User: The target is alkylmercury lyase from the Terrabacteria group.

Target sequence: MRVDVLVFEGCPNGDASWELVRRVAQEECPLAELRLVDVPDAESAERLRFLGSPSVQVDGEDIEASRLGDESFSYSCRVYRTEEGTSGAVPESLVREALRRRVAQP

Starting nanobody: QVQLQESGGGLVQAGGSLRLSCAASGSTFIFDVMGWYRQAPGKLRELVAAISNIGRAEYADSVKGRFTISRDNAKNTVYLQMNSLKAEDTAVYYCNAKSLSYRRRADYWGQGTQVTVSS

Structure prediction before any mutation:
């Protein structure tokens, strides 16, 4: 299983999102291959199916299920809407759910 | 400079036990994952066991129930208790340690220790 944290340079939420994924992976699947992927421009955003910074993909699939099939790939900031409100940081619940789903379906 | 030093390998009869140790030096931080891999002649290196810094362990199916991985974060050391050893466990065993912090993503390997299981 591969977990990619995709960010553009200077993303204010890149460090926090990486550290969140790092911690959750240690709890849920310590053998997951974690990668920090730099997205340098809009062409790369299209190629990487990047829905804005920060993104998290598990085996190439974005962790936010409501965005599956969304092809609005862009070199831009991303906002997550959760029950707690709106955030530029990746929600812990999304990461944990995505990892657990993959562990349950090896 | 991070260095991993394995110890505890050797020759043992089938059904016997060995305990491998791997101490990390030159690190001021706790590794996210420490583990053991093995490589037998003519085979690819394969995972044996891994353990996270919070104690979550995972094992290869071939060693489940026979091997136990543990770690001591204060000593930066990982252990592999190998029981009920079989001839197919004969391999060079490599210690692995991973740092996954945002600014320090690195993968460290020991030089390996030979384990030979005789009939």
């Amino acid at each position: 299983m591969r977990v990619d944290v995709l960010v553009f340079e200077g993303c204010p939420n890149g460090d926090a999102s990486w550290e969140l994924v790092r911690r959750v992976a240690q709890e849920e699947c310590p053998l997951a291959e974690l990668r920090l992927v730099d997205v340098p421009d809009a062409e790369s955003a299209e190629r990487l199916r990047f829905l804005g910074s920060p993104s998290v993909q598990v085996d190439g699939e974005d962790i936010e299920a409501s965005r599956l099939g969304d092809e609005s790939f862009s070199y831009s900031c991303r906002v997550y809407r959760t029950e707690e409100g709106t955030s530029g940081a990746v929600p812990e619940s999304l990461v944990r759910e995505a990892l657990r789903r993959r562990v349950a379906q090896p | 400079q991070v260095q991993l030093q394995e110890s505890g390998g050797g020759l043992v009869q089938a059904g016997g036990s060995l305990r491998l140790s791997c101490a990390a030096s030159g690190s001021t931080f706790i590794f996210d994952v420490m583990g053991w891999y093995r490589q037998a002649p003519g085979k690819l290196r394969e995972l044996v066991a891994a353990i996270s810094n919070i104690g979550r362990a995972e094992y290869a199916d071939s060693v489940k129930g026979r091997f136990t991985i543990s770690r001591d974060n204060a000593k930066n050391t990982v252990y592999l208790q190998m029981n009920s050893l079989k001839a197919e466990d004969t391999a060079v065993y490599y210690c692995n340690a991973k740092s996954l912090s945002y600014r320090r993503r690195a993968d460290y390997w020991g030089q390996g220790t030979q384990v030979t299981v005789s009939s």

All structures and outcomes here are computed predictions, unconfirmed by experiment.

The first trial is R56→F in the binder's CDR2, numbering each chain sequentially. R56 hydrogen-bonds to the backbone of target E27 and E28 and rests against E28 and P30. What happens?

Advisor: The variant is predicted to bind worse, so the starting design remains the current lead. F56 touches only target P30, and binder S52 and N53 lose contacts with P30 and Q26, respectively. The ring's inability to replace arginine's hydrogen bonds probably matters.

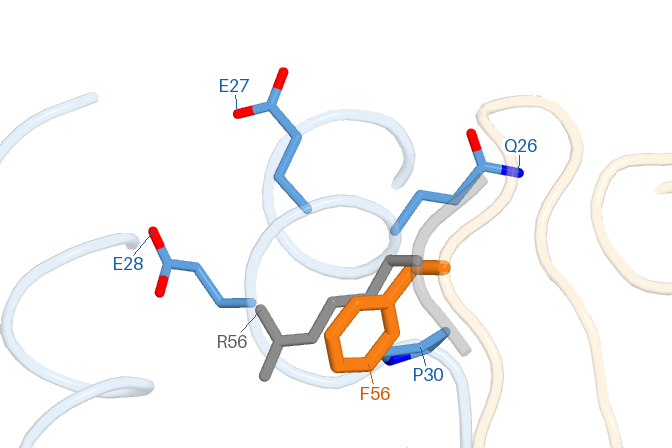
R56→F near target Q26, E27, E28 and P30, with the old side chain gray, the new one orange and target residues blue. Dashes in these pictures mark polar contacts in a single prediction; only those that persist from model to model count as bonds in the text.

User: In CDR3, R105 lies against target W18 and L36. What does R105→G do?

Advisor: It is predicted to bind better and becomes the current lead. G105 has no stable contact, but binder R103 now reaches target L36 and D38. Binder L100 gains a backbone hydrogen bond to R22, while Y102 loses one to E19. Removing bulk may let the loop resettle.

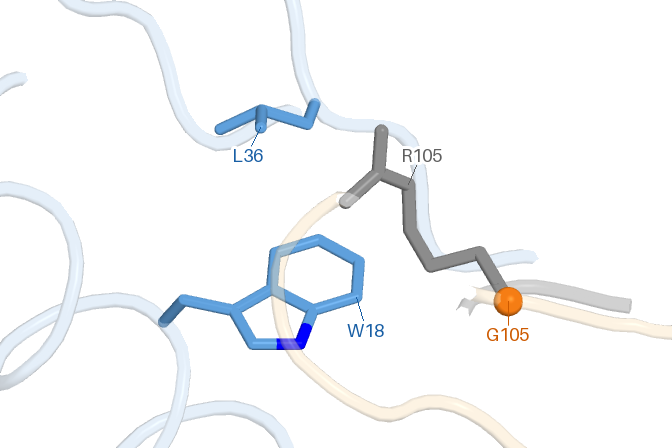
R105→G beside target W18 and L36.

User: And Y102→G? This CDR3 tyrosine touches target G14, D15, W18 and L36.

Advisor: Predicted binding is far worse, and no reliable pose emerges. The ring spans a target helix and strand, a bridge that glycine presumably cannot supply.

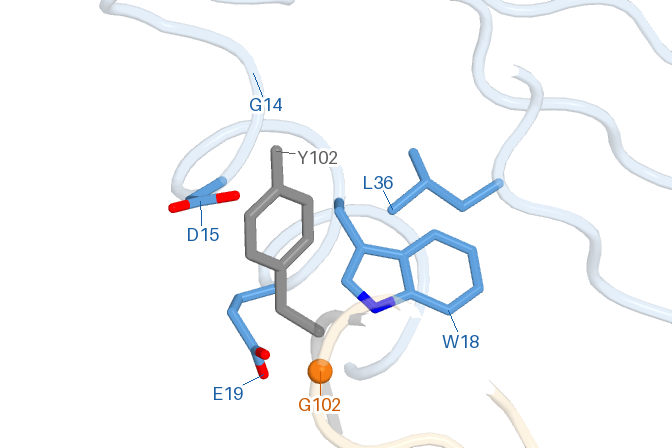
Y102→G with target G14, D15, W18 and L36.

User: What about E58→V in CDR2, where glutamate leans on target P30 and L31?

Advisor: Predicted binding is about the same, and the substitution is not kept. Valine touches both loop residues, suggesting the charge is dispensable, though binder A50 loses target L31 and binder R56 loses its bond to E28.

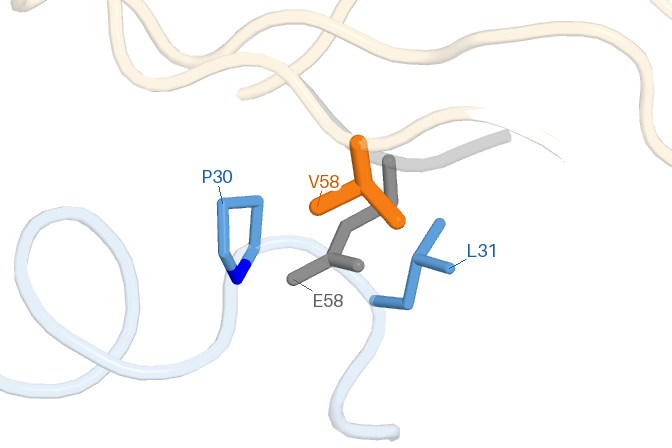
E58→V beside target P30 and L31.

User: CDR3's S101 only grazes target W18, E19 and R22. How does S101→G fare?

Advisor: It leaves predicted binding essentially unchanged, so serine stays. Glycine still brushes target W18 and R22, and the side chain seems to contribute little in this design.

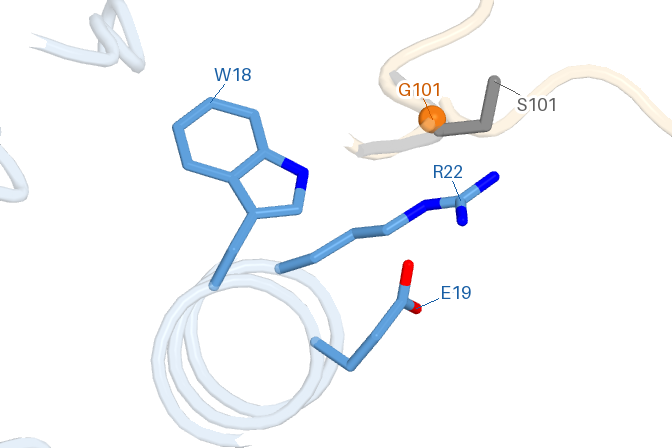
S101→G near target W18, E19 and R22.

User: This trial pairs D32→W with R56→N. CDR1's D32 touches target R22 and Q26, forming a salt bridge with R22, while R56 engages target E27, E28 and P30. What results?

Advisor: The pair is predicted to bind far worse. There is no trustworthy pose to read contacts from. Losing both charged anchors could be responsible, but this trial cannot apportion blame.

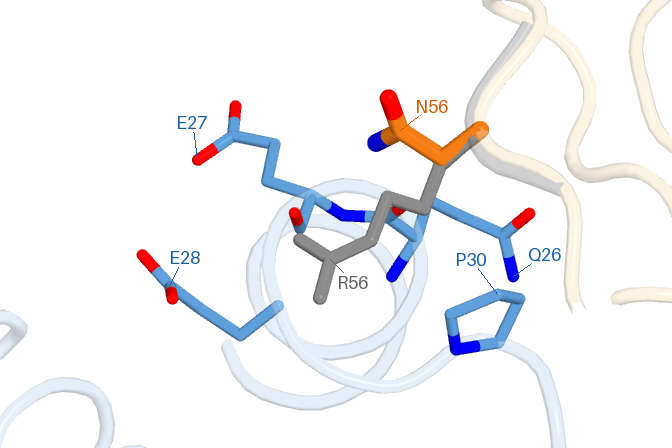
R56→N overlaid on the earlier pose, near target Q26, E27, E28 and P30.

User: What if D32→V alone replaces that partner of target R22 and Q26?

Advisor: This too is predicted to bind far worse, with no dependable placement. Valine is close to aspartate in size but uncharged, which points to the salt bridge as important.

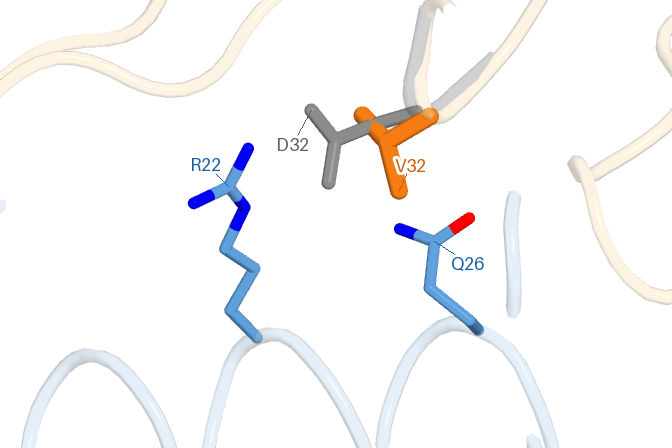
D32→V overlaid on the earlier pose, beside target R22 and Q26.

User: S99 in CDR3 has no consistent target contact. What comes of S99→R?

Advisor: Predicted binding gets worse. Arginine finds no steady partner, and binder L100 loses its backbone bond to target R22, although binder R56 gains contact with E28. The larger side chain may disturb the loop.

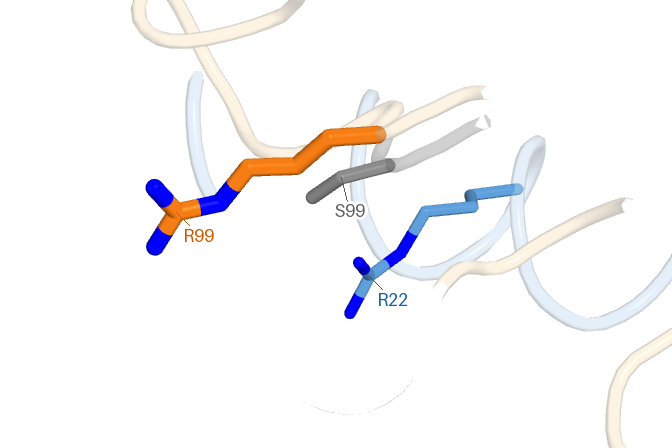
S99→R near target R22.

User: CDR3's L100 touches target R22, and its backbone hydrogen-bonds to W18 and R22. How about L100→P?

Advisor: The design is predicted to bind far worse and cannot be placed reliably. Proline lacks a backbone NH and restricts the chain's shape, either of which could upset those bonds.

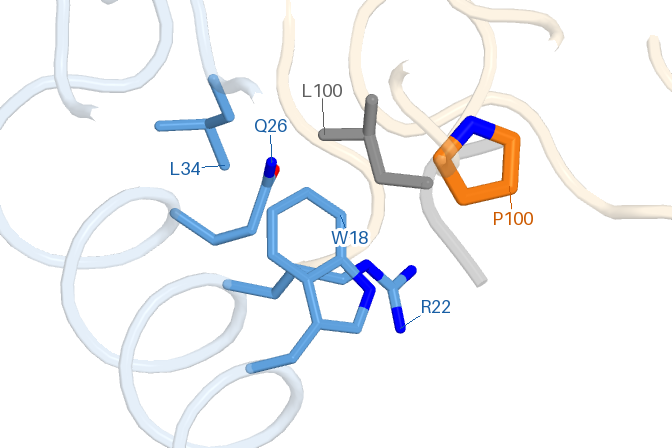
L100→P with target W18, R22, Q26 and L34.

User: Y102→R replaces the ring lying across target G14, D15, W18 and L36. What is the effect?

Advisor: Far worse binding is predicted. Arginine still touches target D15, W18 and L36 and forms a salt bridge with D15, but misses G14. Binder R103 loses L36 and D38, and binder L100 loses its bond to R22. A charge pair apparently cannot replace aromatic packing here.

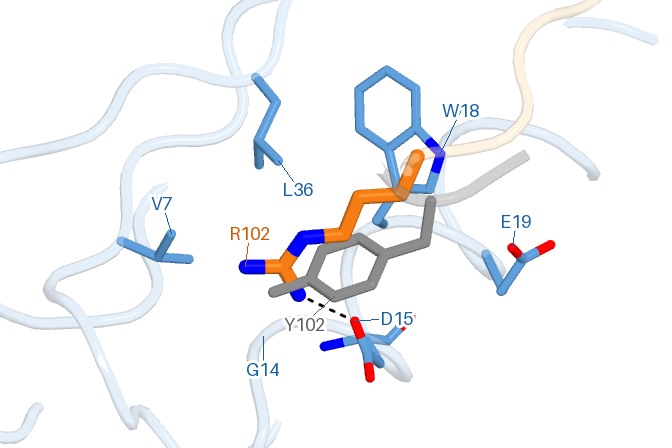
Y102→R among target G14, D15, W18 and L36.

User: Suppose L100→F and Y102→P come together, changing the leucine at target W18 and R22 and that same tyrosine?

Advisor: Together they are predicted to bind far worse, with no credible pose. Losing the tyrosine ring is a plausible cause, but either substitution could be harmful.

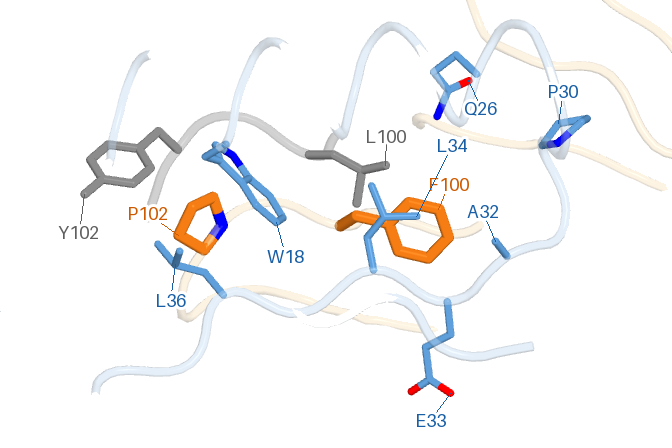
L100→F and Y102→P near target W18, A32, L34 and L36.

User: Then what does L100→F do by itself, at the position bonded to target W18 and R22?

Advisor: It is also predicted to bind far worse. The placement is too uncertain for contacts to explain why, and the current lead still carries only R105→G.

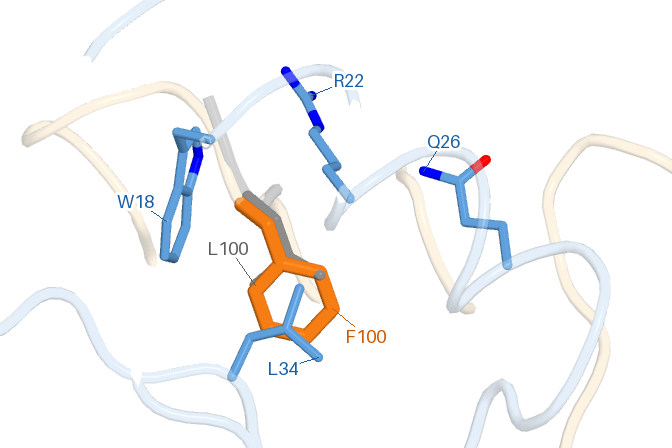
L100→F with target W18, R22, Q26 and L34.

User: And L100→Y, replacing the same leucine beside target W18 and R22?

Advisor: This one is predicted to bind better and becomes the current lead. Y100 keeps both backbone bonds, nestles against target W18, R22 and L34, and hydrogen-bonds to the backbone of A32. Since phenylalanine lacks only the hydroxyl, that group probably helps seat the ring.

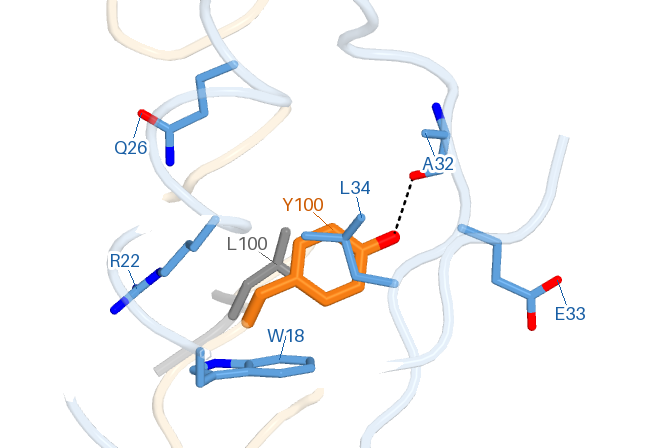
L100→Y among target W18, R22, A32 and L34.

User: With Y100 present, binder S101 lightly brushes target W18 and R22. What does S101→G do now?

Advisor: Here it is predicted to bind worse. Glycine grazes only target R22. Binder Y102 loses G14 and D15, and Y100 loses its bond to R22, despite new bonds from Y100 to target L34 and R103 to target D15. Flexibility, tolerated earlier, may cost more between two tyrosines.

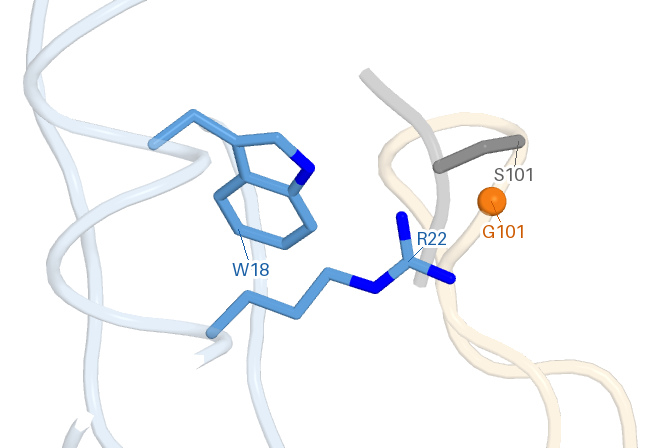
S101→G beside target W18 and R22.

User: Binder S99 now just skims target R22. How does S99→Y turn out?

Advisor: The prediction is for far worse binding. Tyrosine also skims R22, and only the contact between binder I54 and target Q26 disappears. The contacts do not explain so large a drop.

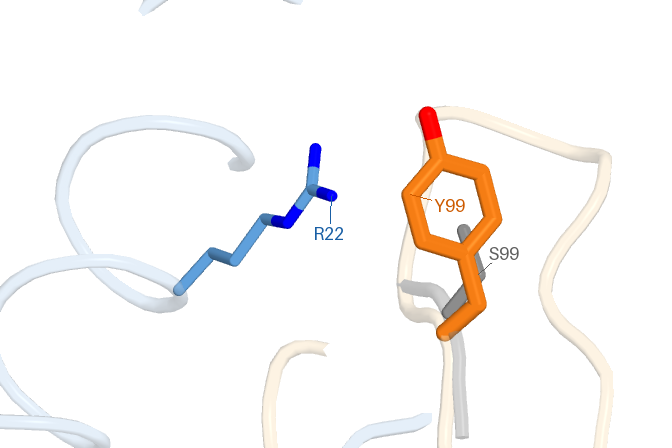
S99→Y near target R22.

User: What about R56→K with S101→G? R56 bonds to the backbone of target E27 and E28 and touches P30, while S101 grazes W18 and R22.

Advisor: This combination is predicted to bind far worse. K56 retains only P30, and G101 brushes only R22. Binder Y102 loses target G14, D15 and W18, while binder S52 gains P30. S101→G alone costs less, so lysine's missing hydrogen bonds probably add to the damage.

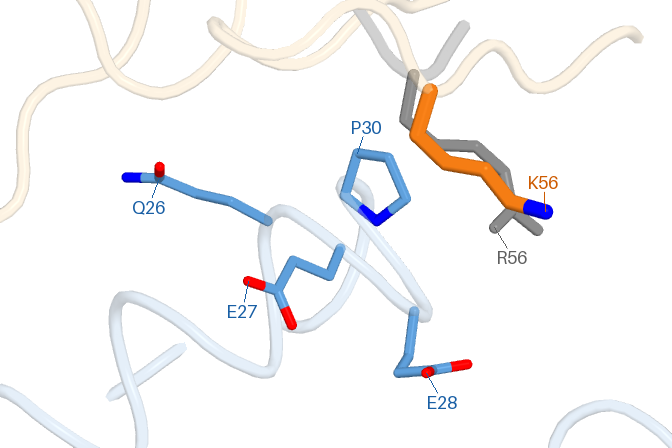
R56→K near target Q26, E27, E28 and P30.

User: This trial combines I54→V with G105→R. CDR2's I54 touches target Q26 and E27, and G105 has no lasting contact. What happens?

Advisor: The design is predicted to bind better, and both substitutions enter the current lead. V54 keeps the same partners. The restored R105 takes new ones, forming a salt bridge with target E33 and a hydrogen bond to L34's backbone. Binder A50 and N53 lose their links to L31 and Q26. Y100 may redirect the arginine, which would explain why removing it helps earlier, but neither substitution is isolated here.

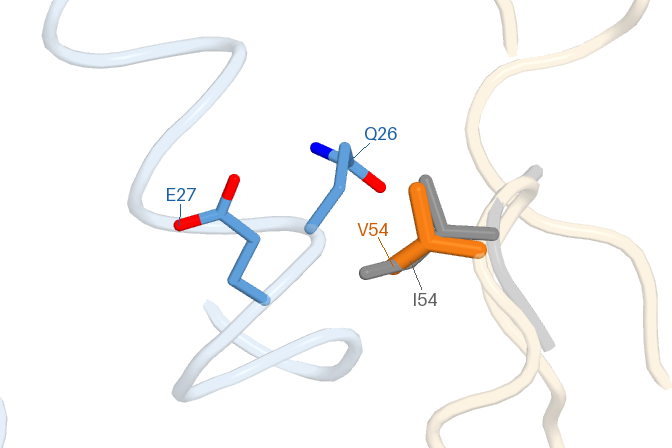
I54→V beside target Q26 and E27.

User: And T28→D with S99→Y? CDR1's T28 makes no regular contact, and S99 hardly reaches target R22.

Advisor: Predicted binding stays about level, so neither is kept. D28 finds no steady partner, and Y99 grazes R22. Binder R105 gains target W18 and L36, while Y100 loses its A32 bond and R103 loses L36 and D38. The tolerance of Y99 could reflect D28 or the changed lead.

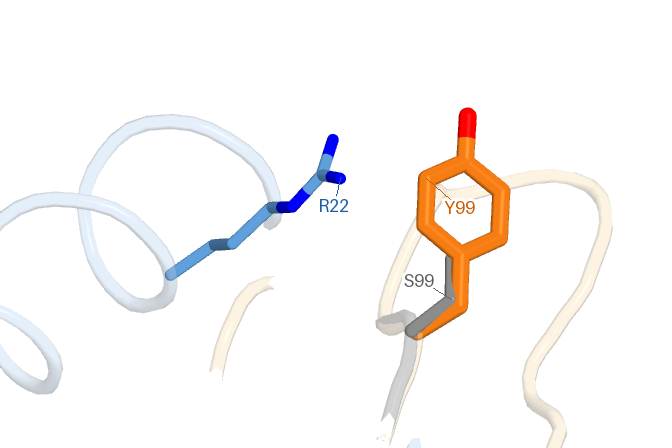
S99→Y beside target R22.

User: Which design comes out best, and what does this target want from a binder?

Advisor: The best carries I54→V and L100→Y, with R105 restored. It is predicted to bind far better than the start, with moderate confidence in its interface.

Final sequence: QVQLQESGGGLVQAGGSLRLSCAASGSTFIFDVMGWYRQAPGKLRELVAAISNVGRAEYADSVKGRFTISRDNAKNTVYLQMNSLKAEDTAVYYCNAKSYSYRRRADYWGQGTQVTVSS

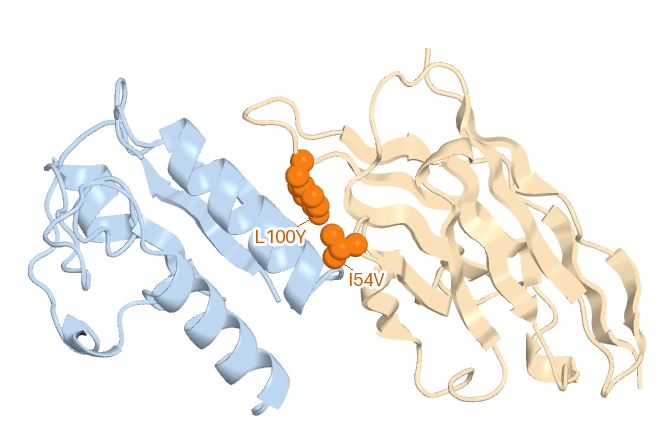
The final complex, with the target pale blue, the binder pale orange and side chains differing from the start as orange spheres.

The predictions favor tyrosines at binder positions 100 and 102, covering the target's helix and strand around W18, L34 and L36. Around them, they favor binder D32 paired with target R22, and binder R56 bonded to the backbone of E27 and E28. In the best design, binder R103 and R105 pair with target D38 and E33, though the value of R105 seems to depend on its neighbors. Valine suffices for packing at position 54, and position 58 appears not to need its charge.

They argue against replacing D32 or R56, putting proline or phenylalanine at 100, or giving up the ring at 102. Bulky residues at 99 and glycine at 101 are risky, with predicted costs that vary with the rest of the binder.